The target is ATP synthase subunit F from Bacillota.

Target sequence: MRMFAVADEPDVLTGLRLSGIEGKLAADRKEAEVCVNEVEQNPQIAVLLITENCAAMIPETVKRLRLSSLNPLLVVIPGIAGSSRAKDSITGLIREAIGIKI

Starting antibody Fv, numbered sequentially along each chain: VH: QVQLQESGPGLVKPSETLSLTCTVSGYNKNGYMEIGWIRQPPGKGLEWIGSIDNKGKTNYNPSLKTRVTISVDTSKNQFSLKLSSVTAADTAVYYCARIRLSYMLPGNSVDQTFAIWGQGTMVTVSS VL: QSALTQPPSASGSPGQSVTISCTGTSSDVGGSKYVSWYQQHPGKAPKLMIYENSKRPSGVPDRFSGSKSGNTASLTVSGLQAEDEADYYCSSNAGDYIPVFGGGTKLTVL

Folding the sequences together gives this model.
């Protein structure tokens, strides 16, 4: 199961990369839409992780992905608040999202 | 849309400090922004100088690091380049550009791409 | 000398295809590394034409294509037009946050 991240902050991507998750920085709506479209075009990516701020830039796209039964599974994650607890929160969010699709 | 504009003196005397400003417009200043400085001597290729984000984190070309300072004034959306102890070899067109980042697992690399460029400003180092 | 090797020049007639090479090593071009391509007309700033080996930014025509095999990246310009006459630079990263450029290729449309 491959995961890919789209985030508005480099620190989020640095942390996820250490956990084996590739990603891209998206600093505005245009970049976020490009990144999400690229993820949708890649059938090997099963899970798209997107920060709350990036998701807020592209609300129509987020709504469409949440309603879709197709890959990728969308998981909205918080930005880094400077705590190791963020890793546990992301794991929990992924498990919840997989359970909902199942 | 995001636009970048370089400004500063076009003529600098040898041994003095070259000082340039990149003014960024068309972006939400509460959002993340990272820019790079690239120069091009007349008739020659592109050389990366360094980068800075709007939180002040910098990366410098090792060959220039001892002479380069890059800074940001977030209240003015301005990114500054200072290059000390200049010589004729520092004569070039200086560009600022918006950086896009990709985080890759194989090789654990972070890739920088220069997505949007300013128009450039010519700086001549001459007596 | 640059870390990435490009031919100093390339040429083609209108309507033809031209391929510009960018050769490096397994540490900068090969494997999972990303190569980008920039077009620069005389007196103008560079413009991003290709990123991540083969992707085109919005507004770049599909006659510009990028590919990579082994330690060599290639930019192909098909259906060559007069406005394609420019300098072309490849770029990659030699390490985290360390971009490097090729020496450039002057493309002439005959």
């Amino acid at each position: 199961m491959r995961m890919f991240a789209v985030a508005d902050e480099p620190d989020v991507l640095t942390g996820l990369r250490l956990s084996g998750i590739e990603g891209k920085l998206a600093a505005d709506r245009k970049e976020a839409e490009v990144c999400v479209n690229e993820v949708e075009q890649n059938p090997q990516i099963a899970v798209l992780l997107i920060t709350e701020n990036c998701a807020a830039m592209i609300p129509e796209t987020v709504k469409r992905l949440r309603l879709s039964s197709l890959n990728p599974l969308l998981v909205v994650i918080p930005g880094i608040a400077g705590s190791s607890r963020a890793k546990d929160s992301i794991t929990g969010l992924i498990r919840e999202a997989i359970g909902i699709k199942i | 849309q995001v636009q970048l504009q370089e400004s500063g003196p076009g003529l600098v005397k040898p041994s003095e400090t070259l000082s340039l400003t990149c003014t960024v417009s068309g972006y939400n200043k509460n959002g993340y922004m990272e820019i790079g400085w690239i120069r091009q001597p007349p008739g020659k290729g592109l050389e990366w100088i360094g980068s800075i984000d709007n939180k002040g984190k910098t990366n410098y070309n090792p060959s220039l690091k001892t002479r380069v300072t890059i800074s940001v004034d977030t209240s003015k959306n301005q990114f500054s380049l200072k290059l000390s102890s200049v010589t004729a070899a520092d004569t070039a067109v200086y560009y600022c550009a918006r950086i896009r980042l990709s985080y890759m697992l194989p090789g654990n690399s972070v890739d920088q791409t220069f997505a949007i460029w300013g128009q450039g400003t010519m700086v001549t180092v001459s007596s | 000398q640059s870390a990435l090797t490009q031919p100093p020049s390339a040429s083609g007639s209108p309507g033809q295809s031209v391929t510009i090479s960018c050769t490096g090593t397994s540490s900068d071009v090969g494997g999972s590394k990303y190569v980008s391509w920039y077009q620069q007309h005389p007196g103008k700033a560079p413009k991003l034409m290709i990123y991540e080996n083969s992707k085109r930014p919005s507004g770049v025509p599909d006659r510009f294509s990028g590919s990579k095999s082994g330690n060599t990246a290639s930019l192909t310009v098909s259906g060559l037009q007069a406005e394609d006459e420019a300098d072309y630079y490849c770029s990659s990263n030699a390490g985290d946050y360390i971009p490097v450029f090729g020496g450039g290729t002057k493309l002439t449309v005959l």

Every structure and binding change described here comes from a computer model's assessment of predicted interfaces, with nothing measured.

The starting design serves as the template, the best design so far, and the first variant changes Y to N at VH position 103. This CDR-H3 tyrosine rests against the target's L13, R17 and G23, and its backbone hydrogen-bonds to that of G23. The mutation is predicted to weaken binding. The model cannot place the variant with confidence, so its contacts are unknown, but a small, polar asparagine probably covers this patch less well than an aromatic ring.

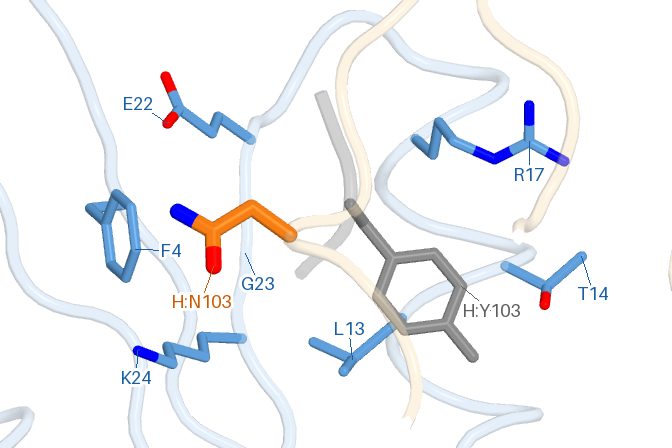
Y to N at VH position 103 near target L13, R17 and G23, with the old side chain in gray, the new one in orange and target residues in blue. The close-ups each come from a single predicted structure, whose polar contacts are dashed; the text follows the consensus of the predictions, so the two can differ.

Further along CDR-H3, the next mutation is V to A at position 110, where the valine only grazes target R17. Predicted binding is much weaker, and no reliable pose emerges. Such a light contact does not explain the loss, though the branched side chain may help support the loop's shape.

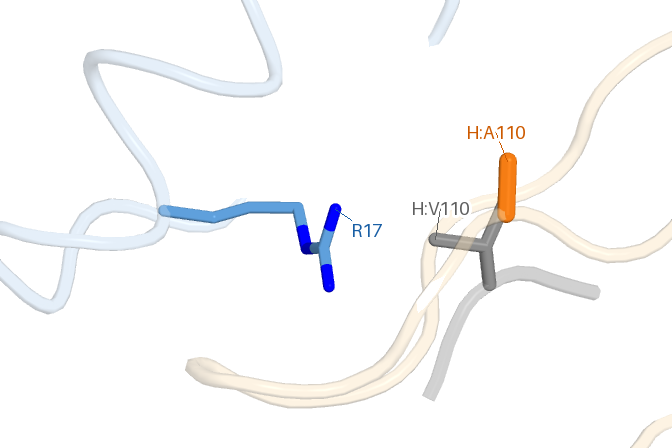
V to A at VH position 110, beside target R17.

In CDR-L2, a variant changes K to E at VL position 55. The lysine lies against target E38 and forms a salt bridge with it, while also sitting near the like-charged target K24. Reversing its charge is predicted to diminish binding sharply. The resulting pose is uncertain, but the likely cost is replacing an attraction to E38 with a repulsion.

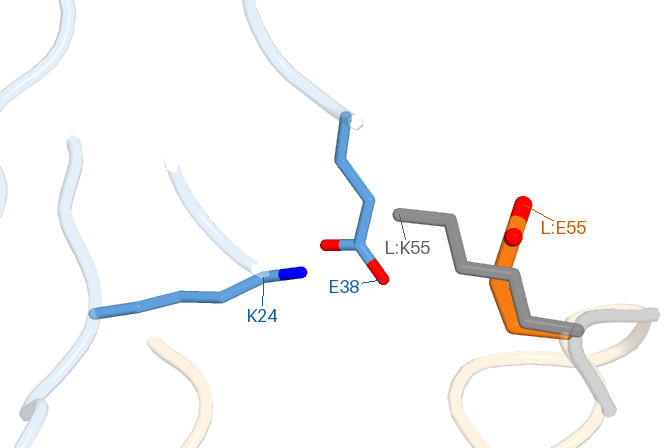
K to E at VL position 55, overlaid on the template's pose with target K24 and E38.

Nearby, VL E52 has the opposite arrangement: a salt bridge to target K24 and a like charge close by in target E38. With E to Y at position 52, predicted binding is far weaker. The model settles on no dependable pose. A neutral tyrosine would remove both the repulsion and the salt bridge, which suggests that the bridge matters more or that the ring fits poorly.

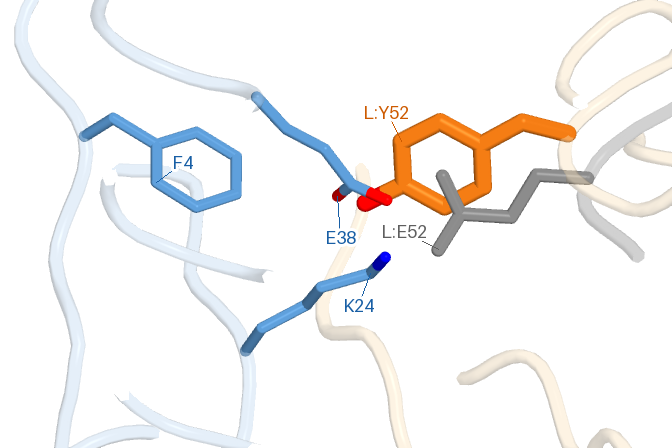
E to Y at VL position 52, with target F4, K24 and E38.

Back in VH, Y to T at position 103 replaces the ring that meets target L13, R17 and G23 with a short, branched side chain. This is predicted to weaken binding, and the complex is again unresolved. Threonine keeps a hydroxyl group but probably lacks the reach and flat surface to fill the tyrosine's place.

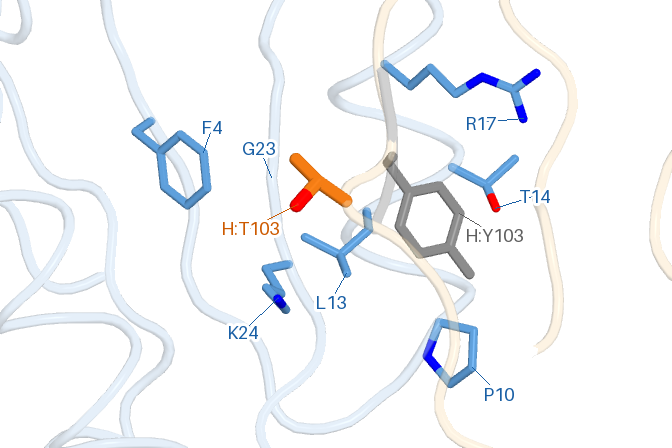
Y to T at VH position 103, with target residues including L13, T14, R17 and G23.

Another variant, Y to F at VH position 103, removes only the hydroxyl from that same side chain. Predicted binding is essentially unchanged, so the template keeps its tyrosine. The phenylalanine nestles against P10, L13, T14 and R17 on a target helix and retains the backbone hydrogen bond to target G23. The ring therefore seems to do the work, with the hydroxyl dispensable.

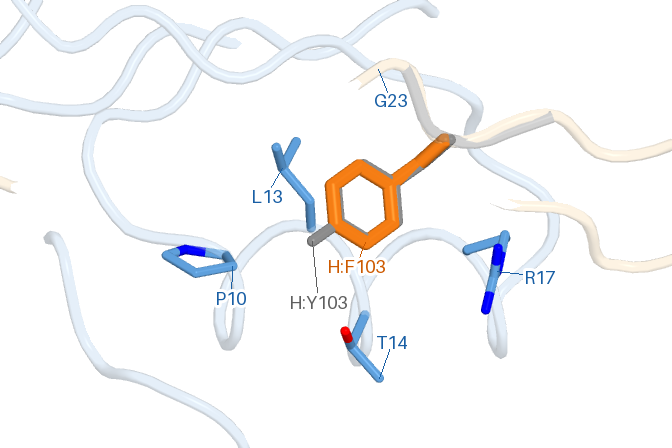
Y to F at VH position 103, with target P10, L13, T14, R17 and G23.

One residue earlier, VH S102 makes only glancing contact with target G23 and K24. Changing S to D at position 102 is predicted to weaken binding greatly, leaving no trustworthy pose. An aspartate might seem a natural partner for K24, but both flanking VH residues make backbone hydrogen bonds to the target. A larger, charged group may be hard to accommodate between them.

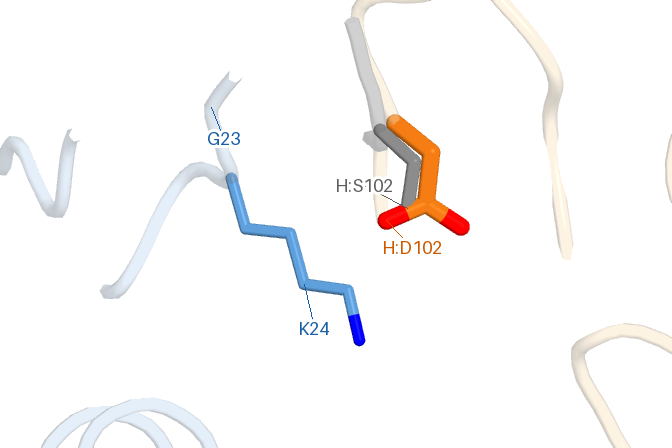
S to D at VH position 102, next to target G23 and K24.

In CDR-L1, the next mutation is G to R at VL position 31, where the glycine has no consistent contact with the target. Predicted binding is much stronger, and this variant becomes the template. The arginine makes no lasting target contact either. Elsewhere, VH V110 now presses against target R17, while VH N108 loses its backbone hydrogen bond to that residue. These contacts do not account for the gain, which may arise indirectly through loop shape or overall charge.

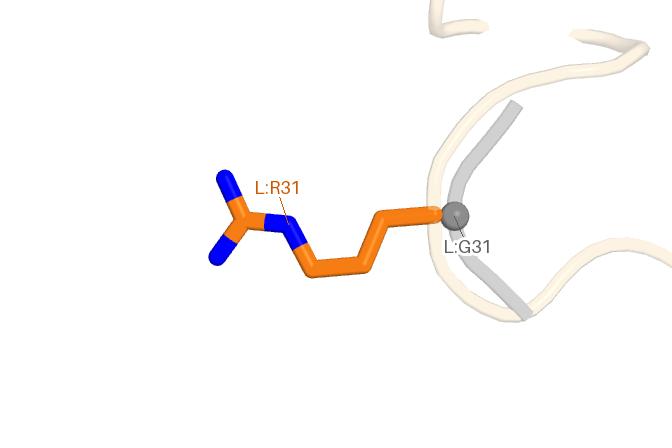
G to R at VL position 31, with no target residue near enough to be drawn.

With VL R31 in place, a variant changes M to W at VH position 104. The methionine's one notable interaction is a hydrogen bond from its backbone to target R17. The mutation is predicted to boost binding and joins the template. Tryptophan keeps that bond and adds contacts with target F4, E22 and K24, although VH Y103 no longer packs against target G23, nor VH L105 against target I21. The broad indole probably more than compensates by covering a phenylalanine and the hydrocarbon stems of two charged side chains.

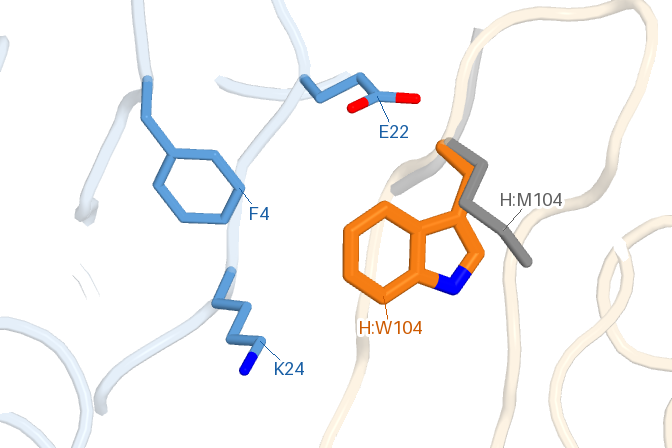
M to W at VH position 104, with target F4, E22 and K24.

The template now carries VL R31 and VH W104, and the next mutation is S to R at VH position 109, a serine that just brushes target R17. Predicted binding is far weaker. The model offers no convincing pose, but a bulky cation here could crowd R17 and repel it.

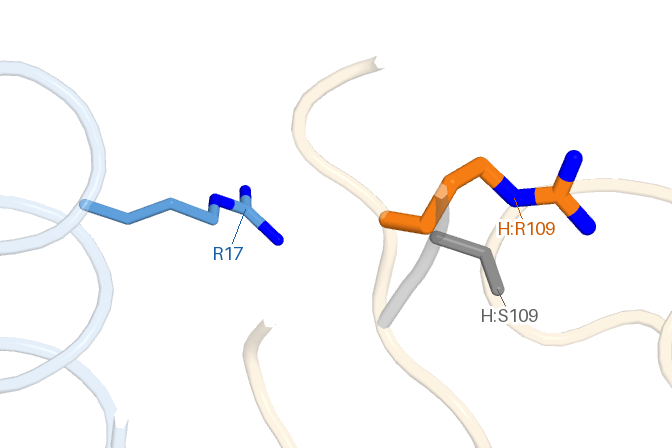
S to R at VH position 109, beside target R17.

Returning to VL, K to F at position 55 replaces the lysine that pairs with target E38 and lies near target K24. This is predicted to diminish binding substantially. The antibody shifts on the target, the phenylalanine only skims target E31, and VH L101 loses its packing against target L25. Losing the salt bridge may have removed an anchor, with effects that reach the other chain.

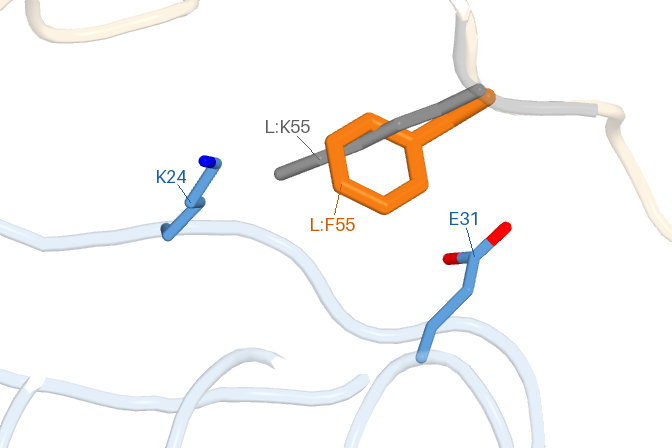
K to F at VL position 55, with the template overlaid on the variant's pose and target K24 and E31 shown.

K to H at VL position 55 swaps the same salt-bridging lysine for a smaller, polar ring. Predicted binding is much weaker. Histidine touches target E38 but forms no salt bridge, and the loss comes even though VH Y103 regains its packing with target G23 and VH N108 its backbone hydrogen bond to target R17. Since histidine is mostly uncharged at neutral pH, all three replacements point to a need for positive charge here.

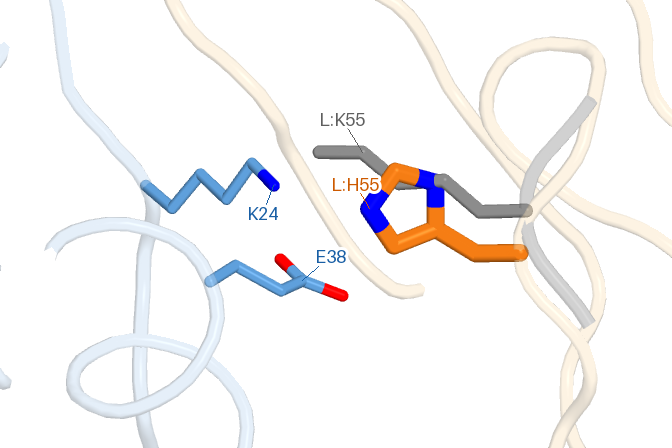
K to H at VL position 55, with target K24 and E38.

In the current template, VH Y103 leans on target L13 and R17 and keeps its backbone hydrogen bond to target G23. Y to G at position 103 removes the side chain altogether. The change is predicted to weaken binding severely, and the pose becomes uncertain. Glycine could still make the backbone bond, so the missing ring is the likely cause, perhaps compounded by a floppier loop.

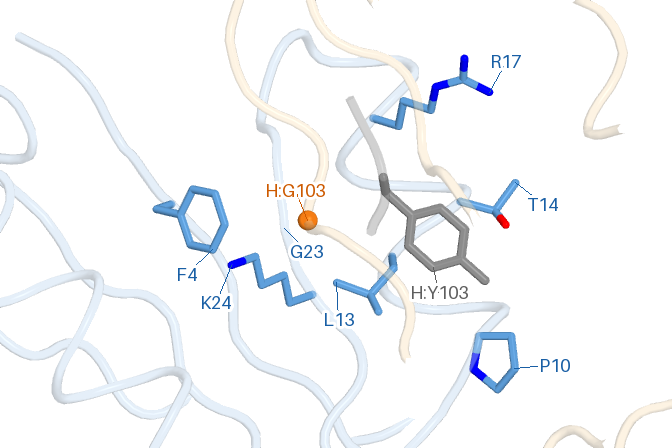
Y to G at VH position 103, overlaid on the template's pose with target residues including L13, R17 and G23.

Two residues along, VH L105 sits against target G20 and E22, with a backbone hydrogen bond to E22. After L to W at position 105, predicted binding is far weaker. The variant cannot be placed reliably. Tryptophan may simply be too large for a spot so close to the target's loop backbone, even though it suits the neighboring position.

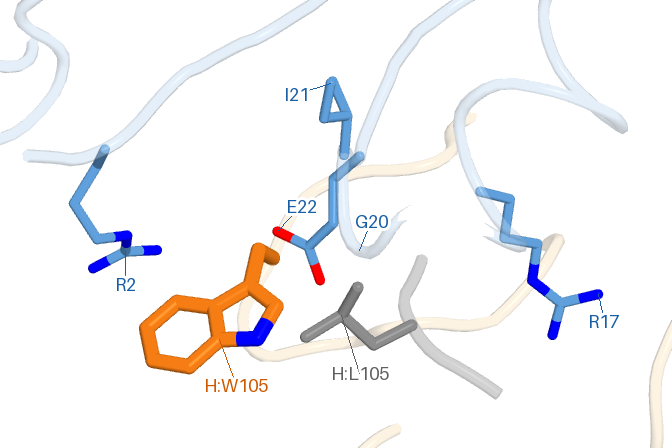
L to W at VH position 105, overlaid on the template's pose with target residues including G20, I21 and E22.

At the base of CDR-H3, VH R98 forms salt bridges with target D28 and E31. Changing R to F at position 98 is predicted to diminish binding greatly. No well-defined pose results, but phenylalanine can make neither bridge and would presumably leave two acidic side chains facing a nonpolar ring.

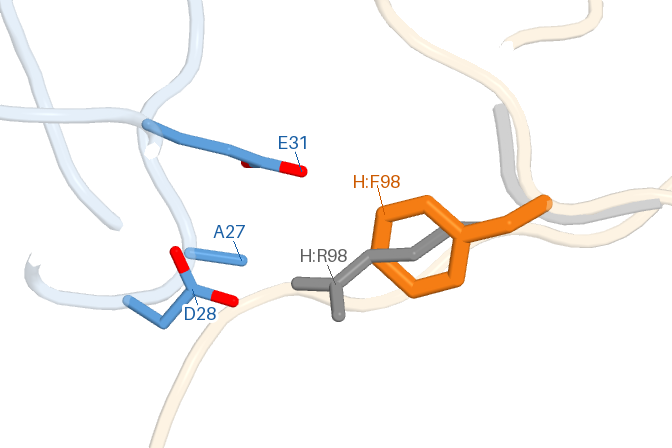
R to F at VH position 98, overlaid on the template's pose with target A27, D28 and E31.

The best design overall carries two mutations, G to R at VL position 31 and M to W at VH position 104. Its interface is modelled with confidence, and its predicted binding is much stronger than that of the starting design.

Final sequence: VH: QVQLQESGPGLVKPSETLSLTCTVSGYNKNGYMEIGWIRQPPGKGLEWIGSIDNKGKTNYNPSLKTRVTISVDTSKNQFSLKLSSVTAADTAVYYCARIRLSYWLPGNSVDQTFAIWGQGTMVTVSS VL: QSALTQPPSASGSPGQSVTISCTGTSSDVGRSKYVSWYQQHPGKAPKLMIYENSKRPSGVPDRFSGSKSGNTASLTVSGLQAEDEADYYCSSNAGDYIPVFGGGTKLTVL

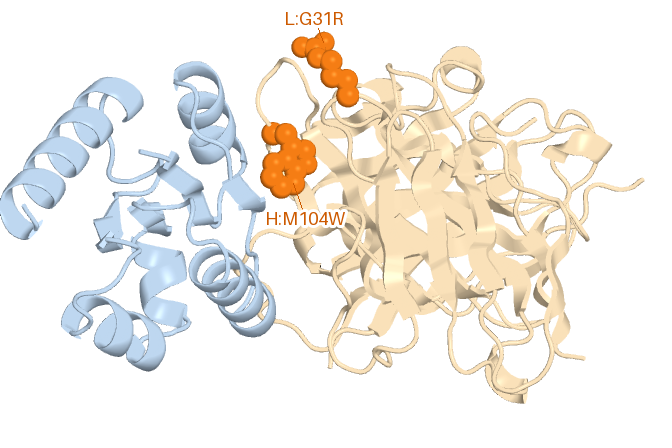
The final complex, with the target in pale blue, the antibody in pale orange and the side chains that differ from the start as orange spheres.

Against this target, the predictions favor a CDR-H3 that hydrogen-bonds to the target's backbone at G23 and L25 and presents two aromatic side chains. VH position 103 does best with tyrosine or phenylalanine against target L13 and R17, and VH position 104 with tryptophan over target F4, E22 and K24. Around this core, the model prefers matched charges: VH R98 with target D28 and E31, VL E52 with target K24, and VL K55 with target E38. Salt bridges from VH K55 to target E9 and from VL D96 to target R17 also appear in the final interface, though neither was tested. Arginine is favored at VL position 31 for reasons the contacts leave open.

The predictions argue against giving up the tested salt bridges, replacing the ring at VH position 103 with a small side chain, or enlarging VH L105 to tryptophan. They also favor keeping the serines at VH positions 102 and 109 over larger, charged residues, and valine over alanine at VH position 110. All three touched the target only lightly when mutated, so a light contact is no sign that a position is free to change.